Scientist: The target is 3'(2'),5'-bisphosphate nucleotidase CysQ from Alphaproteobacteria: MSINKFLNIKLLETVGMVSINAGKAVMDVYKEDFQVEEKSPNHPVTKADMISHTIIKNSLENLLPDTFFFSEESEEISWQERQKWKNYWLVDPLDGTKEFIKRNGEFTINIALINEFKPILGVVYAPYTSKIYLAATGYGAYLKNATVTEKFLSLDDNCKLKKVNTFEKLDELRVVSSRSHKNNEKMKKWLSLQNKYRLIYSGSSIKFCLIAEGKADIYPRFRPTSEWDTAAGHCILKEAGGNVKDLENNEIQYNNKESVINPEFIASRY

The starting minibinder is: LTERQERGLDKMLDLFARNVDDVTEIHAKARQAASAGDREKAIQILRDMAKKYGLSEEDFENIKEFFFYLHELALKKQ

In silico complex, binder last:
Amino acid sequence: MSINKFLNIKLLETVGMVSINAGKAVMDVYKEDFQVEEKSPNHPVTKADMISHTIIKNSLENLLPDTFFFSEESEEISWQERQKWKNYWLVDPLDGTKEFIKRNGEFTINIALINEFKPILGVVYAPYTSKIYLAATGYGAYLKNATVTEKFLSLDDNCKLKKVNTFEKLDELRVVSSRSHKNNEKMKKWLSLQNKYRLIYSGSSIKFCLIAEGKADIYPRFRPTSEWDTAAGHCILKEAGGNVKDLENNEIQYNNKESVINPEFIASRY
Amino acid sequence: LTERQERGLDKMLDLFARNVDDVTEIHAKARQAASAGDREKAIQILRDMAKKYGLSEEDFENIKEFFFYLHELALKKQ
């Protein structure tokens, strides 16, 4: 069954509200006073992760026909079963656990709908900064301010992102990276080959979203990511006119291999 | 999908967008009743939701049609 006939602004608004609801629960945990700087099974970040997962799963798992649910927190599913899926929700209930623990606010909730290896809907919600990024194939990409107390979400042309691939190319390349990735040897080599650049540091899937809103140009990634880390941001950047490609210049695909680990990639507005 | 099922989906998405917490909980309770074989309880839960949100009888019938379509699909996945 083709799921694309159900892809519309109402679905995108609904999934956006699911992410806001999960974000409220994450923020309730985040506001707890904790001094532990390392993740452990009992760390509040683990509670935030599981509560977010449960809220998202309960809202989405039976929303659409012929659609499965898969998150970082899901029980293991065999490749033989998963490879049969044509449509599924791909979720990272809390992306950027280091950012959560460090209290810098750069963590997100990532929700994607995958159809035949491609992300066709994506939501990235940053509950601390109250920024929600949304996209669906053929409907464009959107950015809106939404606190965790928001009761409904309405998308219109005022919150639609302009196509970043149409912007004038500047002499100085704006490179977005995580703070820890700057020390990666492949990253250092890649940067040494660029003429003029400056670094913009951000955590989680916010890096895709910064490109999608025209605040950065390129995000090279040479450390491992899982498919749930990238799918939502990929959809948003794609609908904003960018791309996410491996080092052989092929668009990143989802559920096309047994491993959930992405190849190395470059996300770009070009 | 039939025309009624499509209209049911559209209306369900409207309800979710208006109050995702409440509609998610109601939907889960209706699913639980249907899975336990209590079709009439599931229908009553959906009817009470339709009344709560001021939906027409036609909207209710469309939602009901779509709900049981999804329920039948979920049974086949098991």

Colleague: Every structure and every shift in binding discussed here comes from computation, not measurement.

Scientist: What does H to F at position 27 do? This histidine, in the binder's second helix, only grazes target N62.

Colleague: It is predicted to be neutral, so the starting design remains our template, the best design so far. F27 finds no steady partner, which suggests the ring has little to grip here.

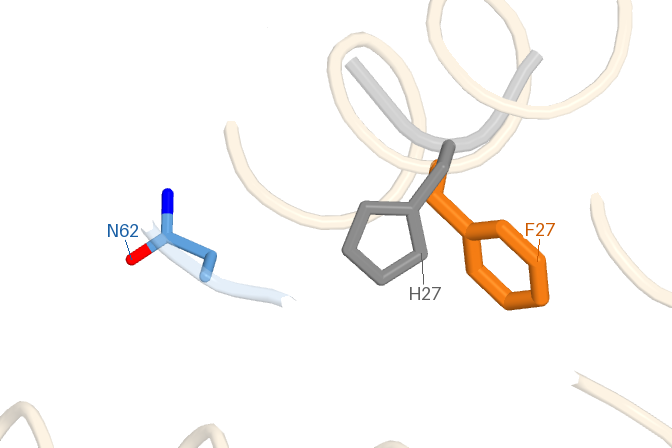
H to F at position 27 beside target N62, with the old side chain gray, the new one orange and target residues blue. Only one of the repeated predictions is pictured each time, with dashes for its possible hydrogen bonds; the text goes by what most predictions agree on, which may be fewer bonds.

Scientist: And A to S at position 17, in the first helix? The alanine brushes target T14, M17, K151 and F152.

Colleague: The mutant scores about level with the template and is not kept. S17 rests against target T14, while binder T24 stops packing against target S59, so gain and loss may cancel.

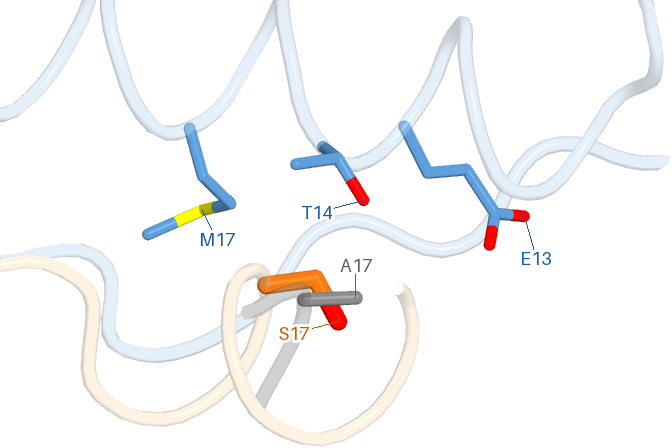
A to S at position 17, with target E13, T14 and M17.

Scientist: Binder Y69, in the fourth helix, skims target M1 and P65. What about Y to M at position 69?

Colleague: That is predicted to be harmless, but the template stays. Methionine also just skims P65, so the position seems peripheral. Elsewhere, binder L9 reaches target L64, and binder K77 loses contact with target D66.

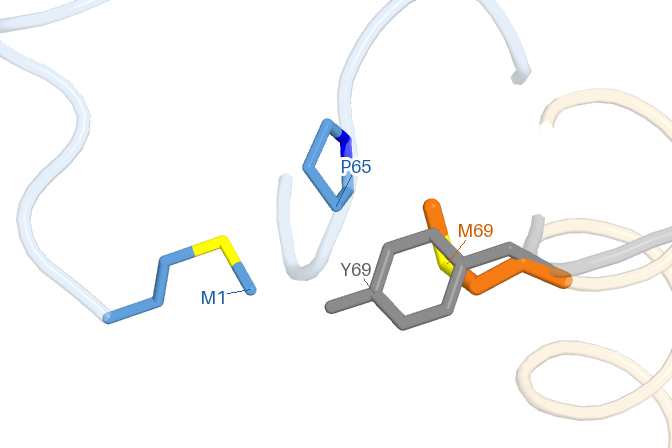
Y to M at position 69, with target M1 and P65.

Scientist: How does L to F at position 1 fare? This loop leucine lies against target F6.

Colleague: The calculation has no real preference, and leucine stays. The ring touches target M1 as well as F6, though binder K77 slips off target D66. Contact at a potentially mobile chain end may be worth little.

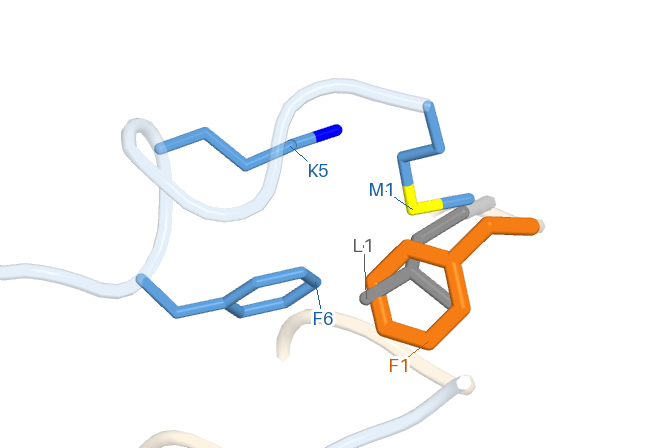
L to F at position 1, with target M1, K5 and F6.

Scientist: Take R to W at position 18, in the first helix, where arginine just reaches target K151.

Colleague: It is disfavored by the calculation and dropped. The mutant cannot be placed reliably on the target, and the faint original contact doesn't explain the loss.

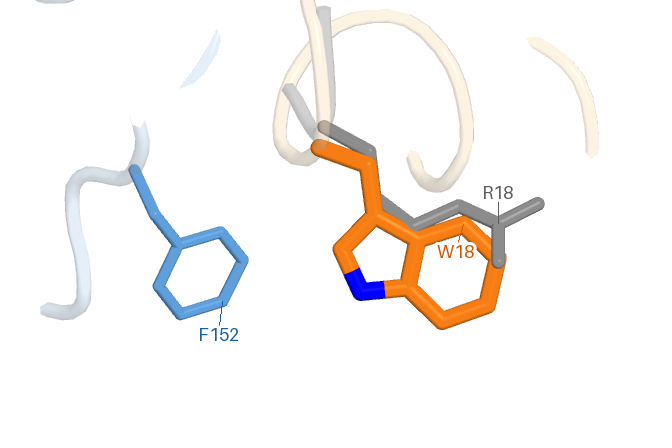
R to W at position 18, with target F152.

Scientist: In the second helix, binder T24 sits against target N58 and S59 and hydrogen bonds to S59. What about T to N at position 24?

Colleague: The mutant scores below the template, so threonine stays. Its pose is uncertain, but the longer amide may fit poorly where threonine offers both a hydroxyl and a methyl close to the backbone.

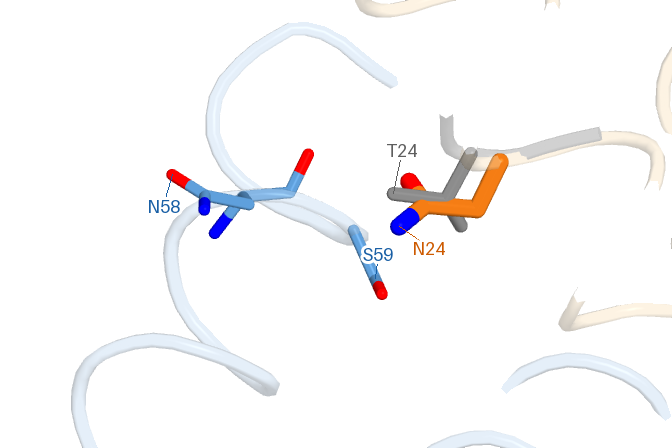
T to N at position 24, with target N58 and S59.

Scientist: And D to P at position 21, in the same helix? The aspartate hydrogen bonds to target N21.

Colleague: This is predicted to be neutral and is not adopted. Proline trades the bond for packing against N21, perhaps an even exchange, while binder D10 loses its packing with target K10.

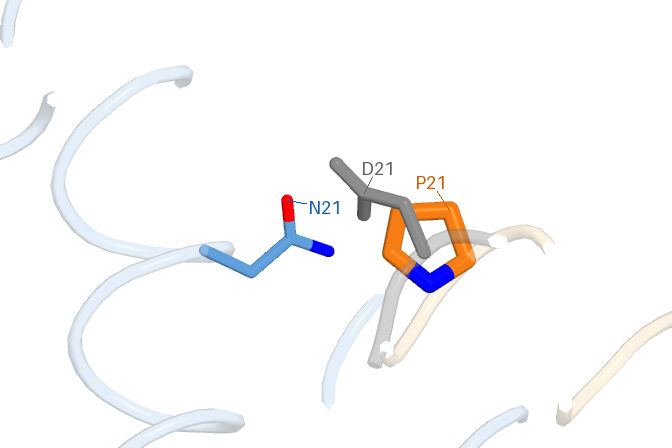
D to P at position 21, with target N21.

Scientist: Binder L73, in the fourth helix, leans on target P65. What follows from L to R at position 73?

Colleague: The modelled interface improves greatly, and this mutant becomes the template. R73 still meets P65, and now lies along target D66 and forms a salt bridge with it. Binder L70 also gains target L64. Arginine probably suits the spot because its hydrocarbon stem covers the proline while its positive tip reaches the acid.

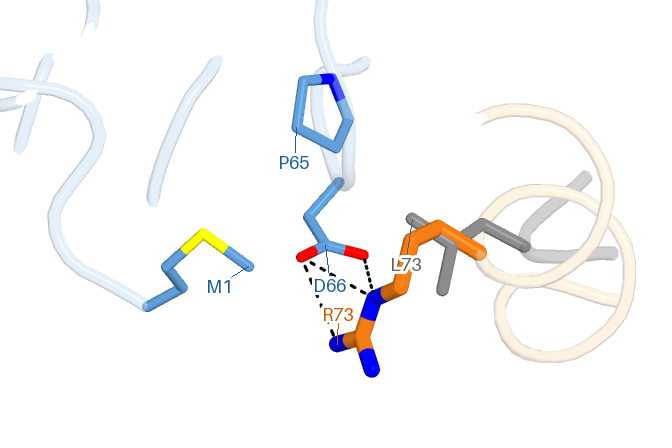
L to R at position 73, with target M1, P65 and D66.

Scientist: What about L to A at position 13? This first-helix leucine nestles among target K10, L11, T14 and L63, with a backbone hydrogen bond to T14.

Colleague: It is predicted to be highly deleterious and is discarded. No dependable pose emerges, but a lone methyl would presumably leave empty much of the space leucine fills.

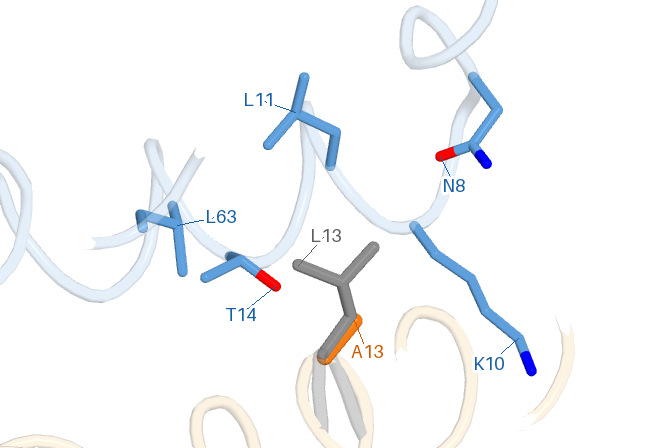
L to A at position 13, overlaid on the template's pose, with target K10, L11, T14 and L63.

Scientist: Consider R to Y at position 73, where arginine contacts target P65 and pairs with D66.

Colleague: That scores far below the template, so arginine stays. Tyrosine touches and hydrogen bonds to D66, but loses the salt bridge and P65. Binder L70 and K77 lose contacts too, despite gains at binder E6 and L9. An uncharged hydroxyl seems a poor substitute for the charge.

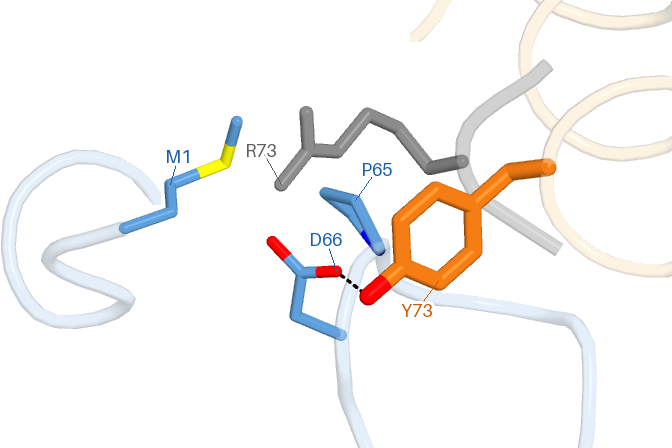
R to Y at position 73, with target M1, P65 and D66.

Scientist: And L to E at position 13, the leucine surrounded by target K10, L11, T14 and L63?

Colleague: The calculation strongly disfavors it, and leucine remains. The binder's placement is again doubtful. Even with target K10 nearby, burying a carboxylate beside leucines is probably costly. Like the alanine mutant, this points to a need for hydrophobic bulk.

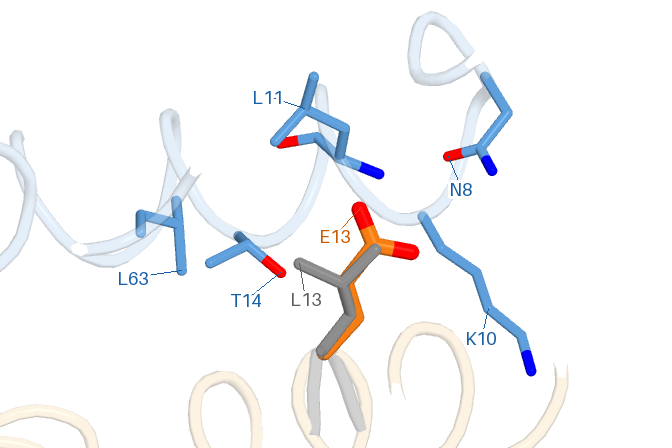
L to E at position 13, overlaid on the template's pose, with target K10, L11, T14 and L63.

Scientist: What does D to A at position 21 do, given the aspartate's hydrogen bond to target N21?

Colleague: It is predicted to be beneficial, and A21 joins R73 in the template. Alanine hardly reaches target N21, so contacts don't explain the gain. Shedding a charge that is costly to dehydrate may help, with proline's backbone constraints perhaps cancelling that benefit in the earlier mutant.

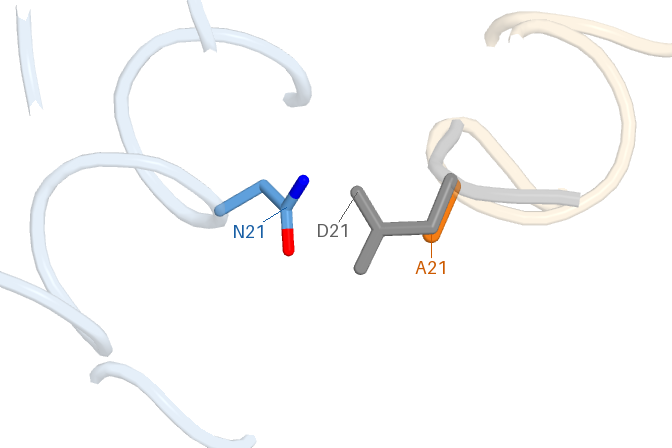
D to A at position 21, with target N21.

Scientist: On this template, what about R to L at position 73? The arginine still covers target P65 and pairs with D66.

Colleague: The modelled interface deteriorates sharply, so R73 is retained. Leucine keeps only P65. Binder L70 loses target L64, and binder K77 loses target T67 and F68, although binder L13 gains target L63. The salt bridge may steady this whole stretch of helix against the target loop.

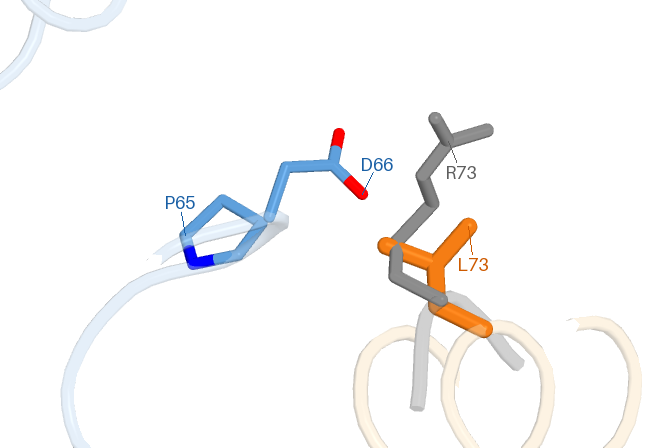
R to L at position 73, with target P65 and D66.

Scientist: Binder L9, in the first helix, touches target F6. How does L to F at position 9 do?

Colleague: It scores far above the template and replaces it. F9 spans target F6 and L64, and the larger ring probably fills this hydrophobic patch more fully. New contacts also join binder A17 to target F152, binder V20 to target N21, and binder F66 to target F6.

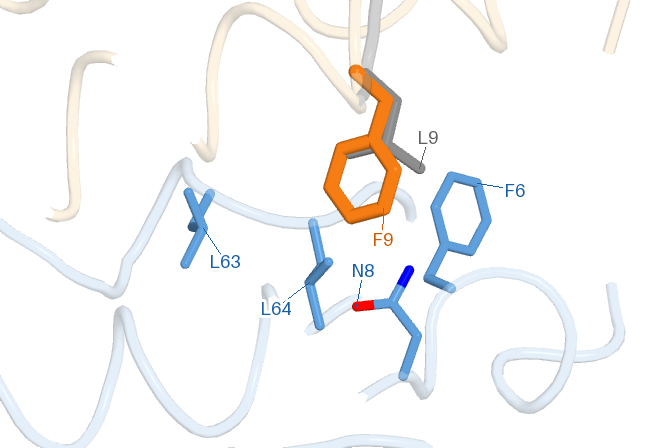
L to F at position 9, with target F6, N8, L63 and L64.

Scientist: And L to F at position 70, in the fourth helix, where leucine rests on target L64 and P65?

Colleague: That is predicted to be very harmful and is not kept. The ring adds target N62 and L63, and binder H27 meets N62 too. However, binder D10 loses its packing and salt bridge with target K10, and binder A17 loses target T14. Extra bulk here may pry the first helix away.

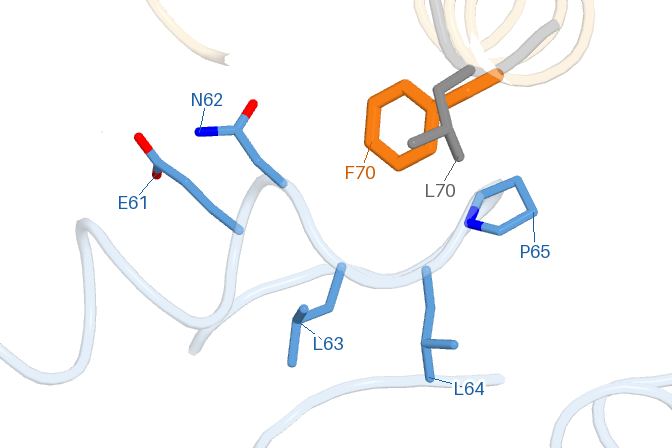
L to F at position 70, with target N62, L63, L64 and P65.

Scientist: What about F to W at position 9, where the ring lies across target F6 and L64?

Colleague: The two score about alike, so F9 stays. Tryptophan adds target L11 and L63 and a hydrogen bond to the backbone of F6. Phenylalanine may already capture most of what this patch offers.

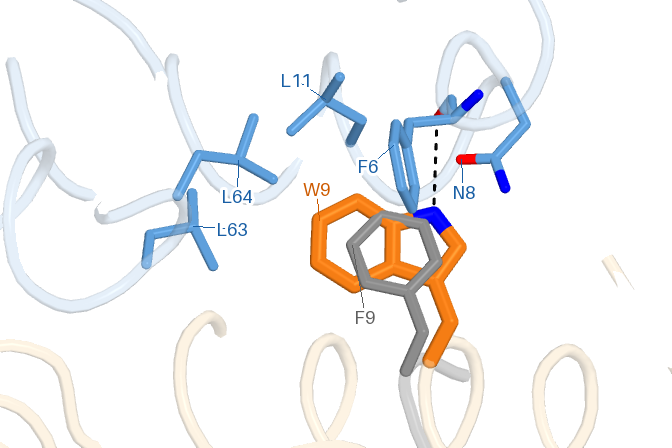
F to W at position 9, with target F6, L11, L63 and L64.

Scientist: Binder K77, in the fourth helix, lies along target D66 and F68 and hydrogen bonds to the backbone of T67. What does K to Y at position 77 do?

Colleague: The modelled interface deteriorates, and lysine stays. Tyrosine keeps the packing but loses the hydrogen bond, while binder A17 parts from target T14 and F152. Lysine's flexible, positive side chain probably fits better beside the acidic D66.

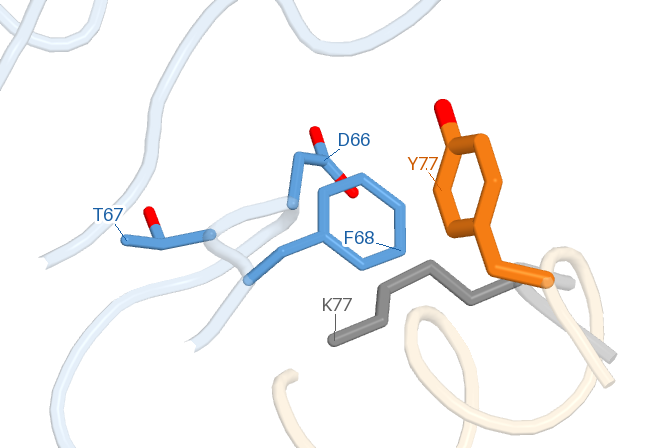
K to Y at position 77, with target D66, T67 and F68.

Scientist: Which design comes out best overall?

Colleague: The one combining L to F at position 9, D to A at position 21 and L to R at position 73. It scores far above the start, with a confidently predicted interface: LTERQERGFDKMLDLFARNVADVTEIHAKARQAASAGDREKAIQILRDMAKKYGLSEEDFENIKEFFFYLHERALKKQ

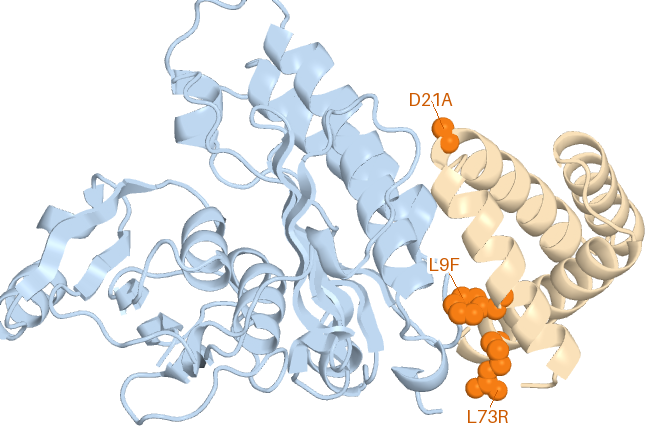
The whole final complex, with the target pale blue, the binder pale orange and the changed side chains as orange spheres.

Scientist: So what does this target want from a binder?

Colleague: The predictions favor a hydrophobic center, with an aromatic ring at binder position 9 against target F6 and L64, and leucine at 13 among target K10, L11 and T14. Along the target loop from L64 to F68, they favor leucine at binder position 70, arginine at 73 to pair with target D66, and lysine at 77. Elsewhere on the binder, they prefer arginine at 18, alanine at 21 and threonine at 24.

They disfavor shrinking position 13 or making it acidic, giving up the charge at 73, asparagine at 24, and the aromatic replacements at 18, 70 and 77. The changes at 1, 17, 27 and 69 make little difference. Added contacts alone don't ensure better predicted binding, especially when they cost contacts elsewhere.